# Substitutions in a nanobody designed against a NIPSNAP protein

The target was a NIPSNAP protein from Bacteroidota: MKNIKKGIIEIRTYHLKENSGKLFHKIINEKSIPMHKRWNICVLAYGNSITDQDSYFLVRHYQNIEEKKISQDSFYGSDEWKLGPRESIISFIENSIDIVIPFNKEIKTILINLNIK

The starting design was a 115-residue nanobody: QVQLVESGGALVQPGGSLRLSCAASGFTFDFYLARWYRQAPGKEREWVAGMLSFSDSTSYEDSVKGRFTISRDDARNTVYLQMNSLKPEDTAVYYCNVVPSGEYWGQGTQVTVSS

In silico complex, binder last:
Amino acid sequence: MKNIKKGIIEIRTYHLKENSGKLFHKIINEKSIPMHKRWNICVLAYGNSITDQDSYFLVRHYQNIEEKKISQDSFYGSDEWKLGPRESIISFIENSIDIVIPFNKEIKTILINLNIK
Amino acid sequence: QVQLVESGGALVQPGGSLRLSCAASGFTFDFYLARWYRQAPGKEREWVAGMLSFSDSTSYEDSVKGRFTISRDDARNTVYLQMNSLKPEDTAVYYCNVVPSGEYWGQGTQVTVSS
């Protein structure tokens, strides 16, 4: 088997309460993304769906499934999360779905470019 | 018992350099994430830098990016913060923190940048 670039991409989507998408994005951008940086979690892309402001995506990169589990258990189990942004974020979320796919350099490049104005 | 001991803080002039050390004791050096924080008098503790044990991934607070470098020495069970081009606003007590060993914090090491 050839040695390839390794990793996984988690695509998480949220369905939000009606008309909450803009405020949710503000909270994600101001509270959640900086916290992800402090936890060395690689966020590739995030934002509202262009066809439905109350549908939201968060795309993260991990080295493997084990790292994803350790990272998310630590992050969401932390006092920083529980005493910080948790309530303001989860109060808008009606449901969420995760899909995990293999890392692909082209997908990573495309996703990062979504955040360019 | 997990213990973290920060060292290397000193009084330096603006533009100077320091290297801080964070040594872990009482456990095998088995962290997922190591981080540096700092707390200036009268201010909240703020995150400065972090690194993952799995990869070369490092991350920095914007005001220190390009001036500070986090690194590790696995043989010595030690994490470092190299601080260059120091400014008066870098004056603070610096703490290290490791995950998933919980919210363990050391006593901190004082860095003072003043002419």

The nanobody sat over the target's helical Lys37, Arg38 and Trp39, the adjoining loop at Asn40, and a helix bearing Glu67, Ile70 and Ser71. Its CDR1 and CDR3 loops met at target Trp39, CDR2 ran past target Asn40, and the framework reached target Lys37. Numbering is sequential along each chain and follows no antibody scheme.

All structures and effects here were computed, not measured. Each variant was compared with the template, the best design up to that point.

1. Following Leu33 to Ala and Gly50 to Pro, predicted binding was greatly reduced. No reliable pose emerged. Alanine shortened a CDR1 side chain lying against target Trp39 and Asn40, while proline removed the amide hydrogen where the CDR2 backbone had bonded to target Asn40. Either could have mattered.

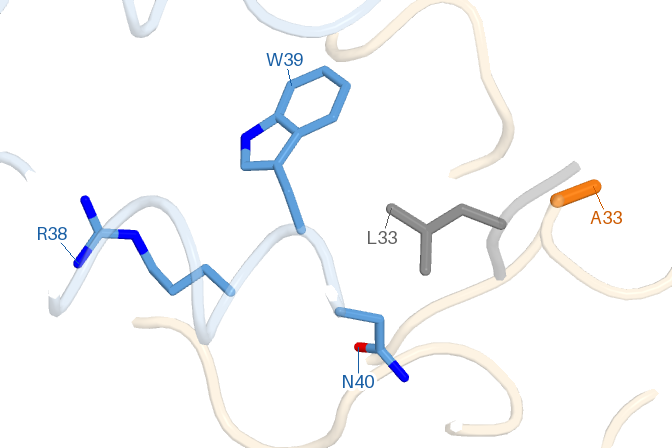
Leu33 to Ala overlaid on the template's pose near target Arg38, Trp39 and Asn40, with the old side chain gray, the new one orange and target residues blue. Here and below, any dashes link polar atoms that lie close in one sampled model; some don't hold up in repeat predictions, and the text doesn't count them.

2. With Leu52 to Asn and Val99 to Ile, the predicted binding verdict was an improvement. In CDR2, leucine had only rested against target Asn40, whereas asparagine also hydrogen-bonded to its backbone and to target Glu67, plausibly suiting this polar patch. CDR3 position 99 stayed against target Trp39. This became the template.

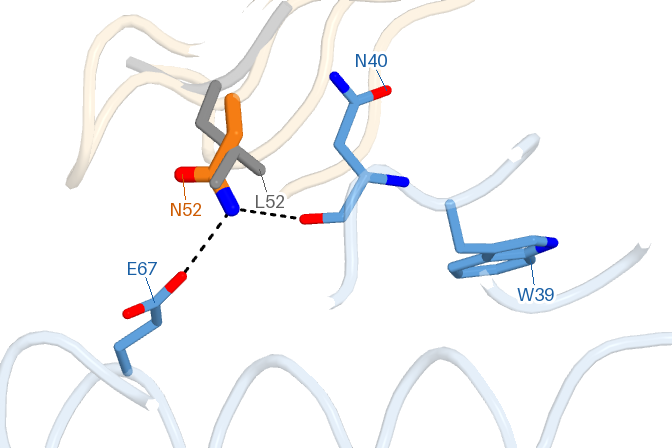
Leu52 to Asn near target Trp39, Asn40 and Glu67.

3. The sequence containing Ile99 to Gly and Pro100 to Ile was predicted to bind far more loosely. It could not be placed with confidence. Glycine removed a hydrophobic partner of target Trp39, and replacing the proline, which only grazed target Ser74, may have loosened CDR3.

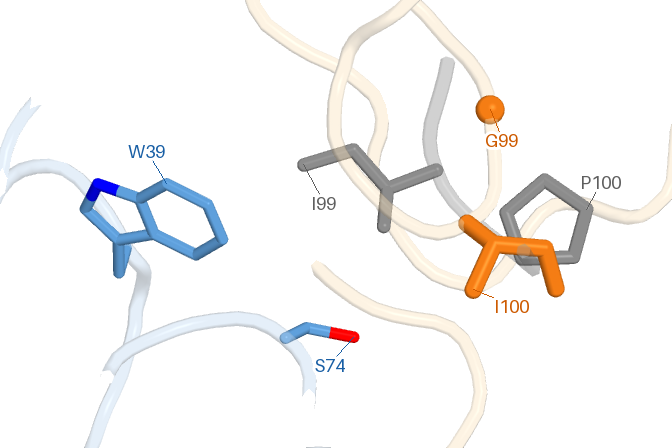
Ile99 to Gly and Pro100 to Ile near target Trp39 and Ser74.

4. After Ser55 to Tyr and Thr58 to Ser, both in CDR2, modelled binding was reduced. Tyrosine kept serine's contact with target Gln63, reached target Ile4 and hydrogen-bonded to target His61. Position 58 still just brushed target Asn40. However, the binder's Leu33 and Gly50 lost their hold on that residue, and Phe54 left target Glu66, so the new contacts apparently came at a cost.

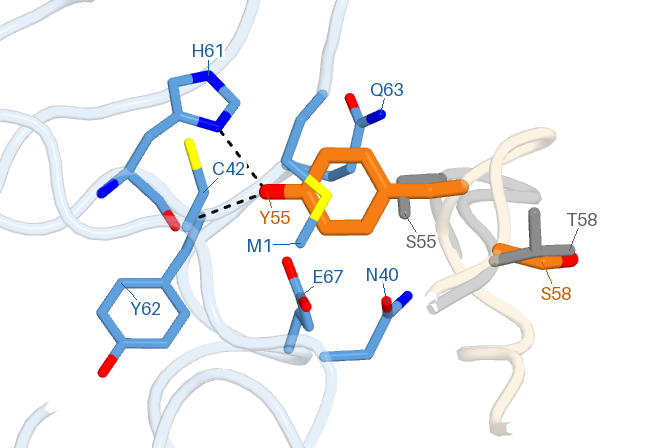
Ser55 to Tyr and Thr58 to Ser near target Asn40, His61 and Gln63.

5. For Phe29 to Ser and Gly50 to Asn, the computed verdict was improved binding. Glycine had offered only a backbone bond to target Asn40. Asparagine bonded to that residue and to the backbone of target Lys37 and Arg38, although the binder's Ser59 lost its bond to the Lys37 backbone. CDR1 position 29 made no lasting contact, so Asn50 was the likelier contributor. Both were kept.

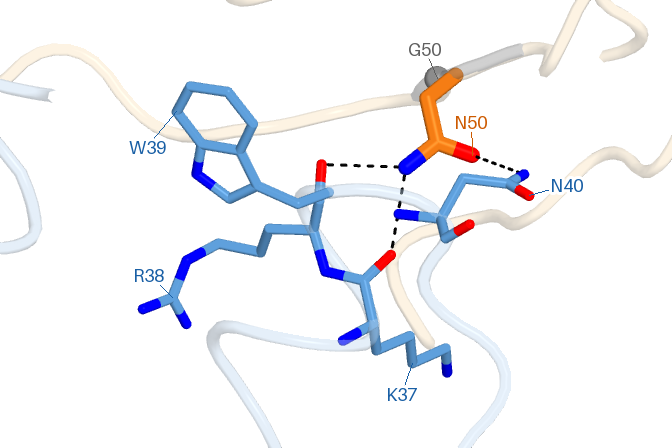
Gly50 to Asn near target Lys37, Arg38, Trp39 and Asn40.

6. The variant carrying Tyr32 to Trp and Leu33 to Arg was expected to bind much more loosely. Its placement was uncertain. Tyr32 in CDR1 had lain along target Glu67, Ile70 and Ser71, hydrogen-bonding to the serine. Tryptophan is bulkier and lacks the hydroxyl, while arginine put a charge where leucine had met target Trp39.

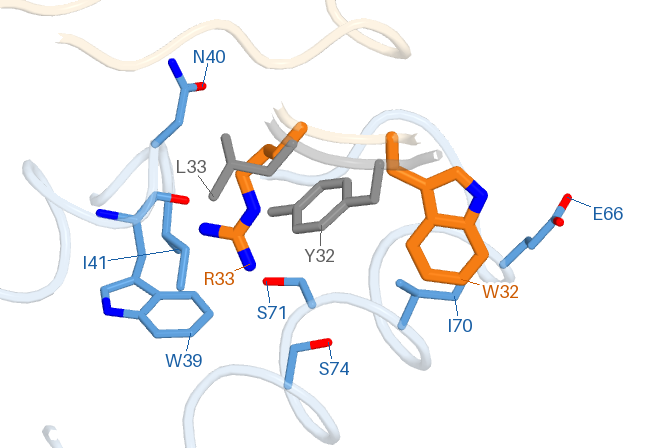
Tyr32 to Trp and Leu33 to Arg overlaid on the template's pose near target Trp39, Ile70 and Ser71.

7. Following Arg35 to Val and Glu103 to Tyr, computed binding fell sharply. No dependable complex was found. Removing the CDR3 glutamate should have eased repulsion from target Asp79, but valine was perhaps too short to replace the CDR1 arginine against target Trp39.

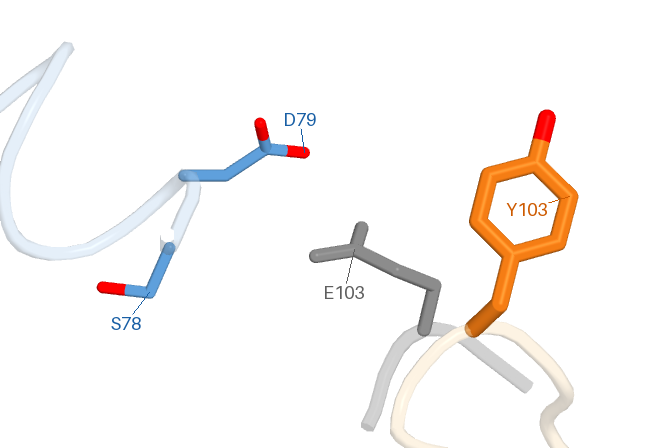
Glu103 to Tyr overlaid on the template's pose near target Ser78 and Asp79.

8. With Leu33 to Phe and Arg35 to Asn, the predicted binding verdict was much worse. The pose was unresolved. Both original side chains had lain against target Trp39, and a rigid ring paired with a short amide probably fitted it poorly.

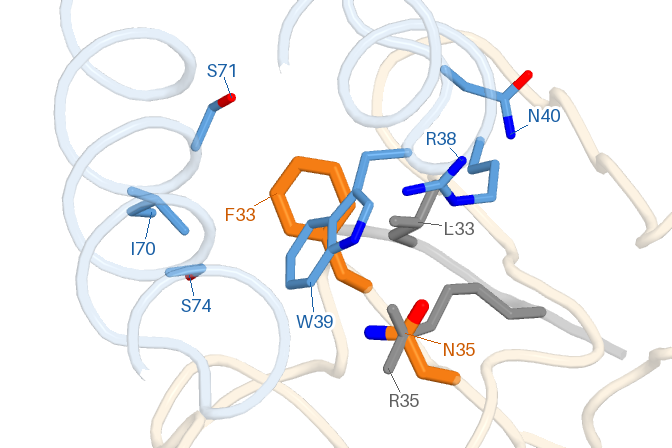
Leu33 to Phe and Arg35 to Asn near target Arg38, Trp39 and Asn40.

9. The sequence containing Asn50 to Gly and Phe54 to Ala was predicted to bind far less tightly. It had no trustworthy pose. It gave up the asparagine's hydrogen bonds and a CDR2 ring spanning target Gln63, Glu66, Glu67 and Ile70. Earlier templates had tolerated Gly50, which cast suspicion on losing the ring.

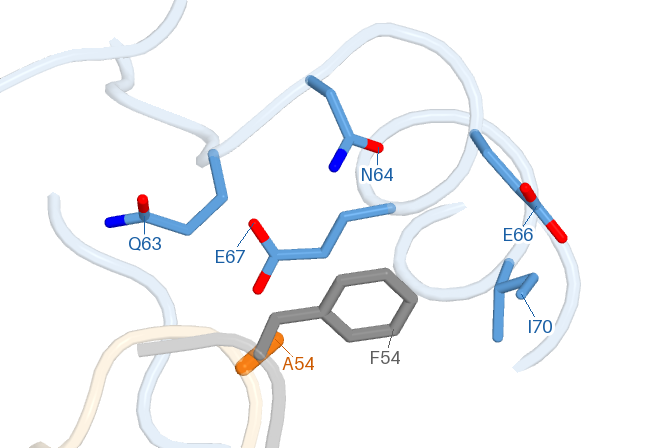
Phe54 to Ala near target Gln63, Glu66, Glu67 and Ile70.

10. After Tyr32 to His and Leu33 to Glu, modelled binding was greatly reduced. No clear arrangement emerged. Histidine may not have matched tyrosine's reach to target Ser71, and burying a carboxylate against target Trp39 would likely be costly.

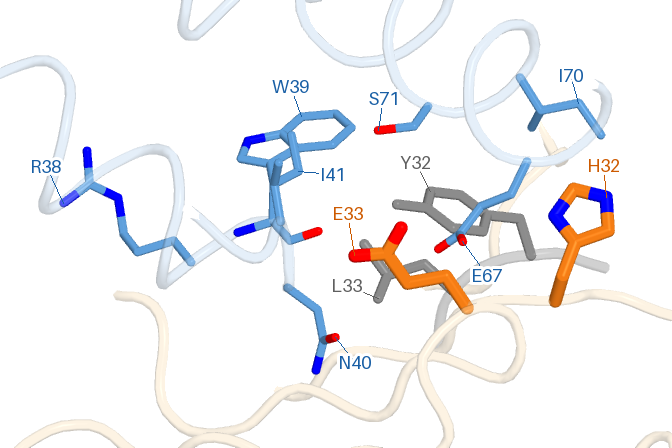
Tyr32 to His and Leu33 to Glu overlaid on the template's pose near target Trp39, Ile70 and Ser71.

11. For Phe31 to Ile in CDR1 and Ser101 to Gly in CDR3, the predicted verdict was better binding. Neither position touched the target consistently, before or after. Elsewhere, the binder's Phe54 reached target Asn64 and Ser59 met target Lys37, though the binder's Lys65 also neared that like charge. The contacts did not clearly explain the gain. This became the template.

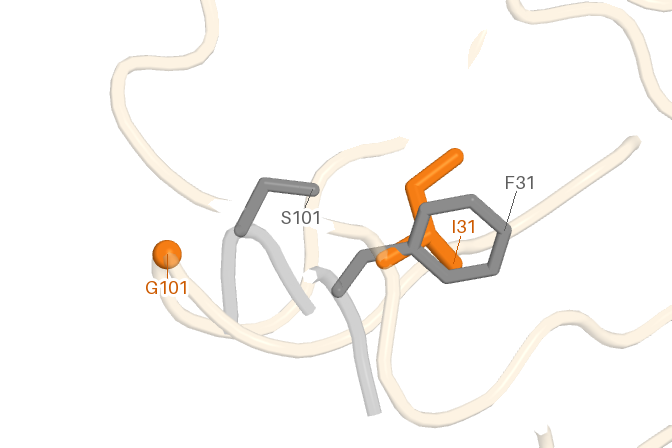
Phe31 to Ile and Ser101 to Gly, with no target residue close enough to draw.

12. The variant carrying Arg35 to Met and Asn52 to Lys was expected to bind far more loosely. No convincing pose was obtained. Methionine could not reproduce arginine's side-chain hydrogen bonding, and Arg35 had by now bonded to the backbone of target Arg38. Lysine, though complementary in charge to target Glu67, was perhaps too long to bridge it and target Asn40 as asparagine had.

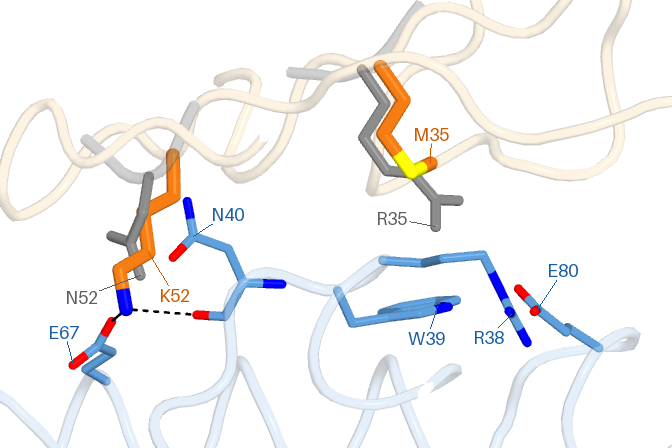
Arg35 to Met and Asn52 to Lys near target Arg38, Asn40 and Glu67.

13. Following Arg35 to Ile and Phe54 to Gly, predicted binding dropped steeply. The complex was poorly defined. The pair removed both the arginine serving target Arg38 and Trp39 and the ring spread from target Gln63 to Ile70, so their effects could not be separated.

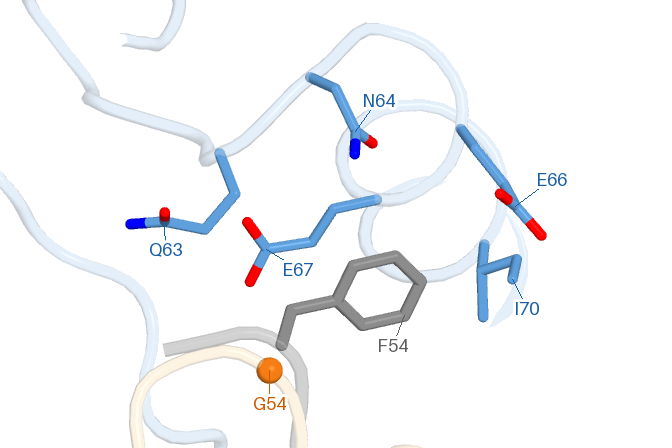
Phe54 to Gly overlaid on the template's pose near target Gln63, Glu67 and Ile70.

14. With Leu33 to Thr and Phe54 to Leu, the computed binding verdict was far worse. The nanobody found no assured position. Threonine offered target Trp39 less hydrophobic surface, and leucine lacked the broad face that phenylalanine had laid on the target's helix.

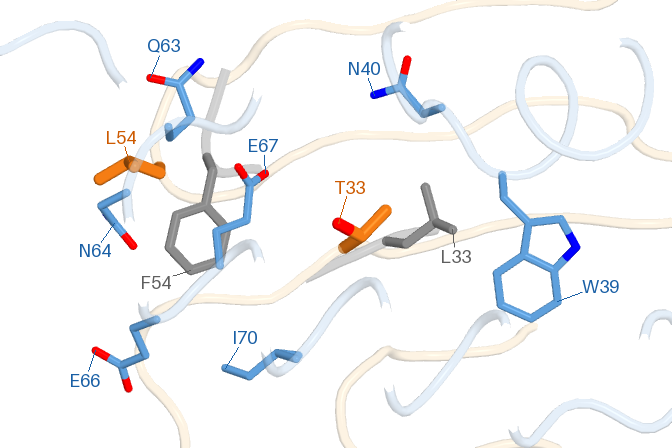
Leu33 to Thr and Phe54 to Leu near target Trp39, Glu67 and Ile70.

15. The sequence containing Phe54 to Leu and Ser57 to Met was predicted to bind more loosely. Leucine retained only target Glu67 from the ring's broad footprint. Met57 in CDR2 kept serine's backbone bond to target Asn40, but the binder's Asn52 lost its bond to that residue's backbone. The milder decline suggested that Thr33 had added to the damage in variant 14.

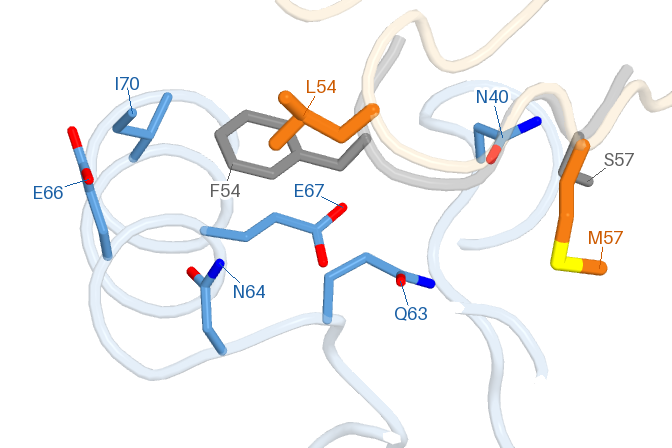
Phe54 to Leu and Ser57 to Met near target Asn40, Glu67 and Ile70.

16. After Ile99 to Val and Pro100 to Ser, modelled binding was enhanced. The restored valine still met target Trp39, and position 100 made no stable contact either way. The binder's Tyr32 traded target Glu67 for Ser74, Phe54 left target Asn64, and Glu103 no longer sat close to target Asp79. Relief of that repulsion may have helped. Both substitutions were carried forward.

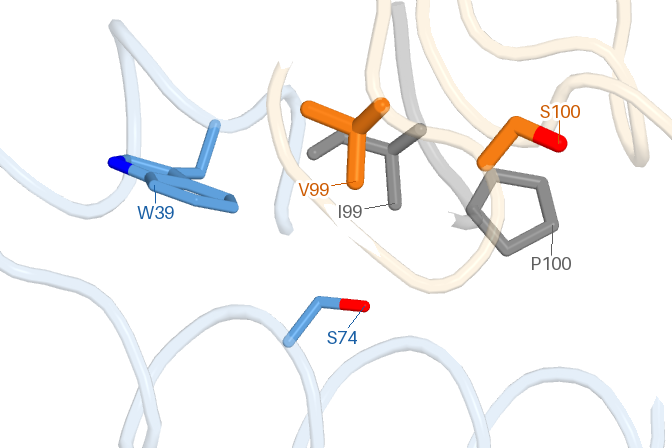
Ile99 to Val and Pro100 to Ser near target Trp39 and Ser74.

17. For Leu33 to Gly and Arg35 to Lys, the predicted verdict was much weaker binding. The pose could not be established. Glycine withdrew leucine's cover from target Trp39, while lysine kept the charge but lacked arginine's flat guanidinium group, which suits both hydrogen bonding and packing on rings.

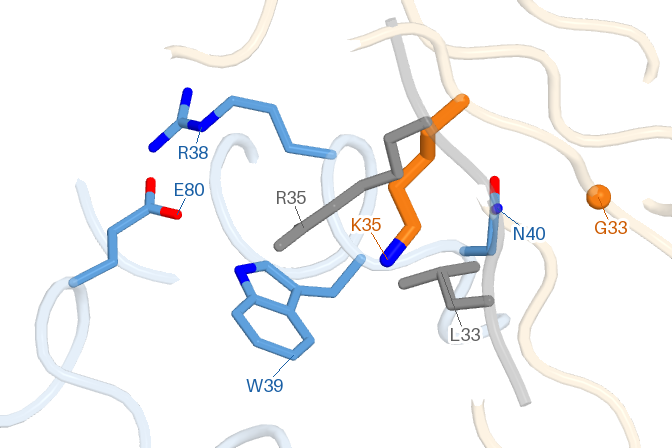
Leu33 to Gly and Arg35 to Lys near target Arg38, Trp39 and Glu80.

18. The variant carrying Leu33 to Gly and Asn50 to Ser was expected to bind far less tightly. It adopted a different pose. Gly33 left target Trp39 and only skimmed target Asn40. Serine packed against target Arg38 and bonded to its backbone, but lost asparagine's links to target Lys37 and Asn40.

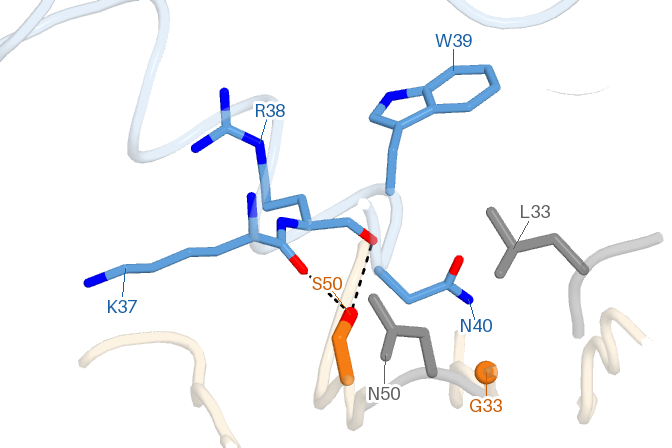
Leu33 to Gly and Asn50 to Ser near target Lys37, Arg38, Trp39 and Asn40.

The best design was variant 16, with a confidently modelled interface and far better predicted binding than the start. It retained Phe29 to Ser, Phe31 to Ile, Gly50 to Asn, Leu52 to Asn, Pro100 to Ser and Ser101 to Gly.

Its sequence was: QVQLVESGGALVQPGGSLRLSCAASGFTSDIYLARWYRQAPGKEREWVANMNSFSDSTSYEDSVKGRFTISRDDARNTVYLQMNSLKPEDTAVYYCNVVSGGEYWGQGTQVTVSS

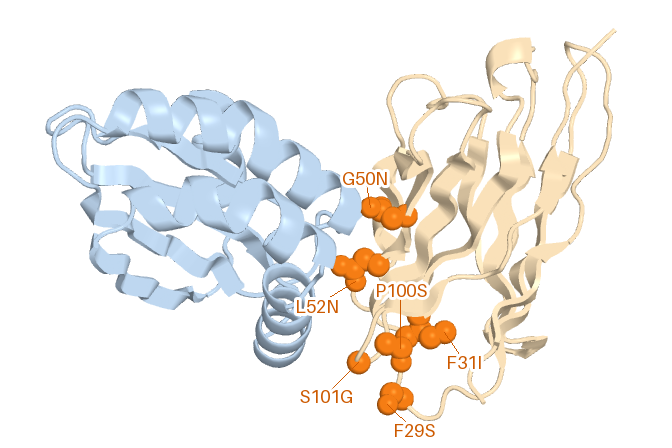
The whole final complex, with the target pale blue, the binder pale orange and side chains that differ from the start as orange spheres.

Substitutions always came in pairs, so individual roles remain inferences. The predictions favored surrounding target Trp39 with the binder's Leu33, Arg35 and a branched hydrophobic residue at 99. They favored short amides at binder positions 50 and 52, hydrogen-bonding to the target's Lys37 to Asn40 stretch and Glu67, and aromatic Tyr32 and Phe54 against the helix around target Ile70. Framework Trp47, Tyr60 and Asp62, never varied, held target Lys37 through packing, a backbone bond and a salt bridge, respectively.

The predictions argued against shrinking Phe54, replacing Tyr32, Leu33 or Arg35, removing the side chain at 99, and seeking extra contacts at the expense of those around target Asn40.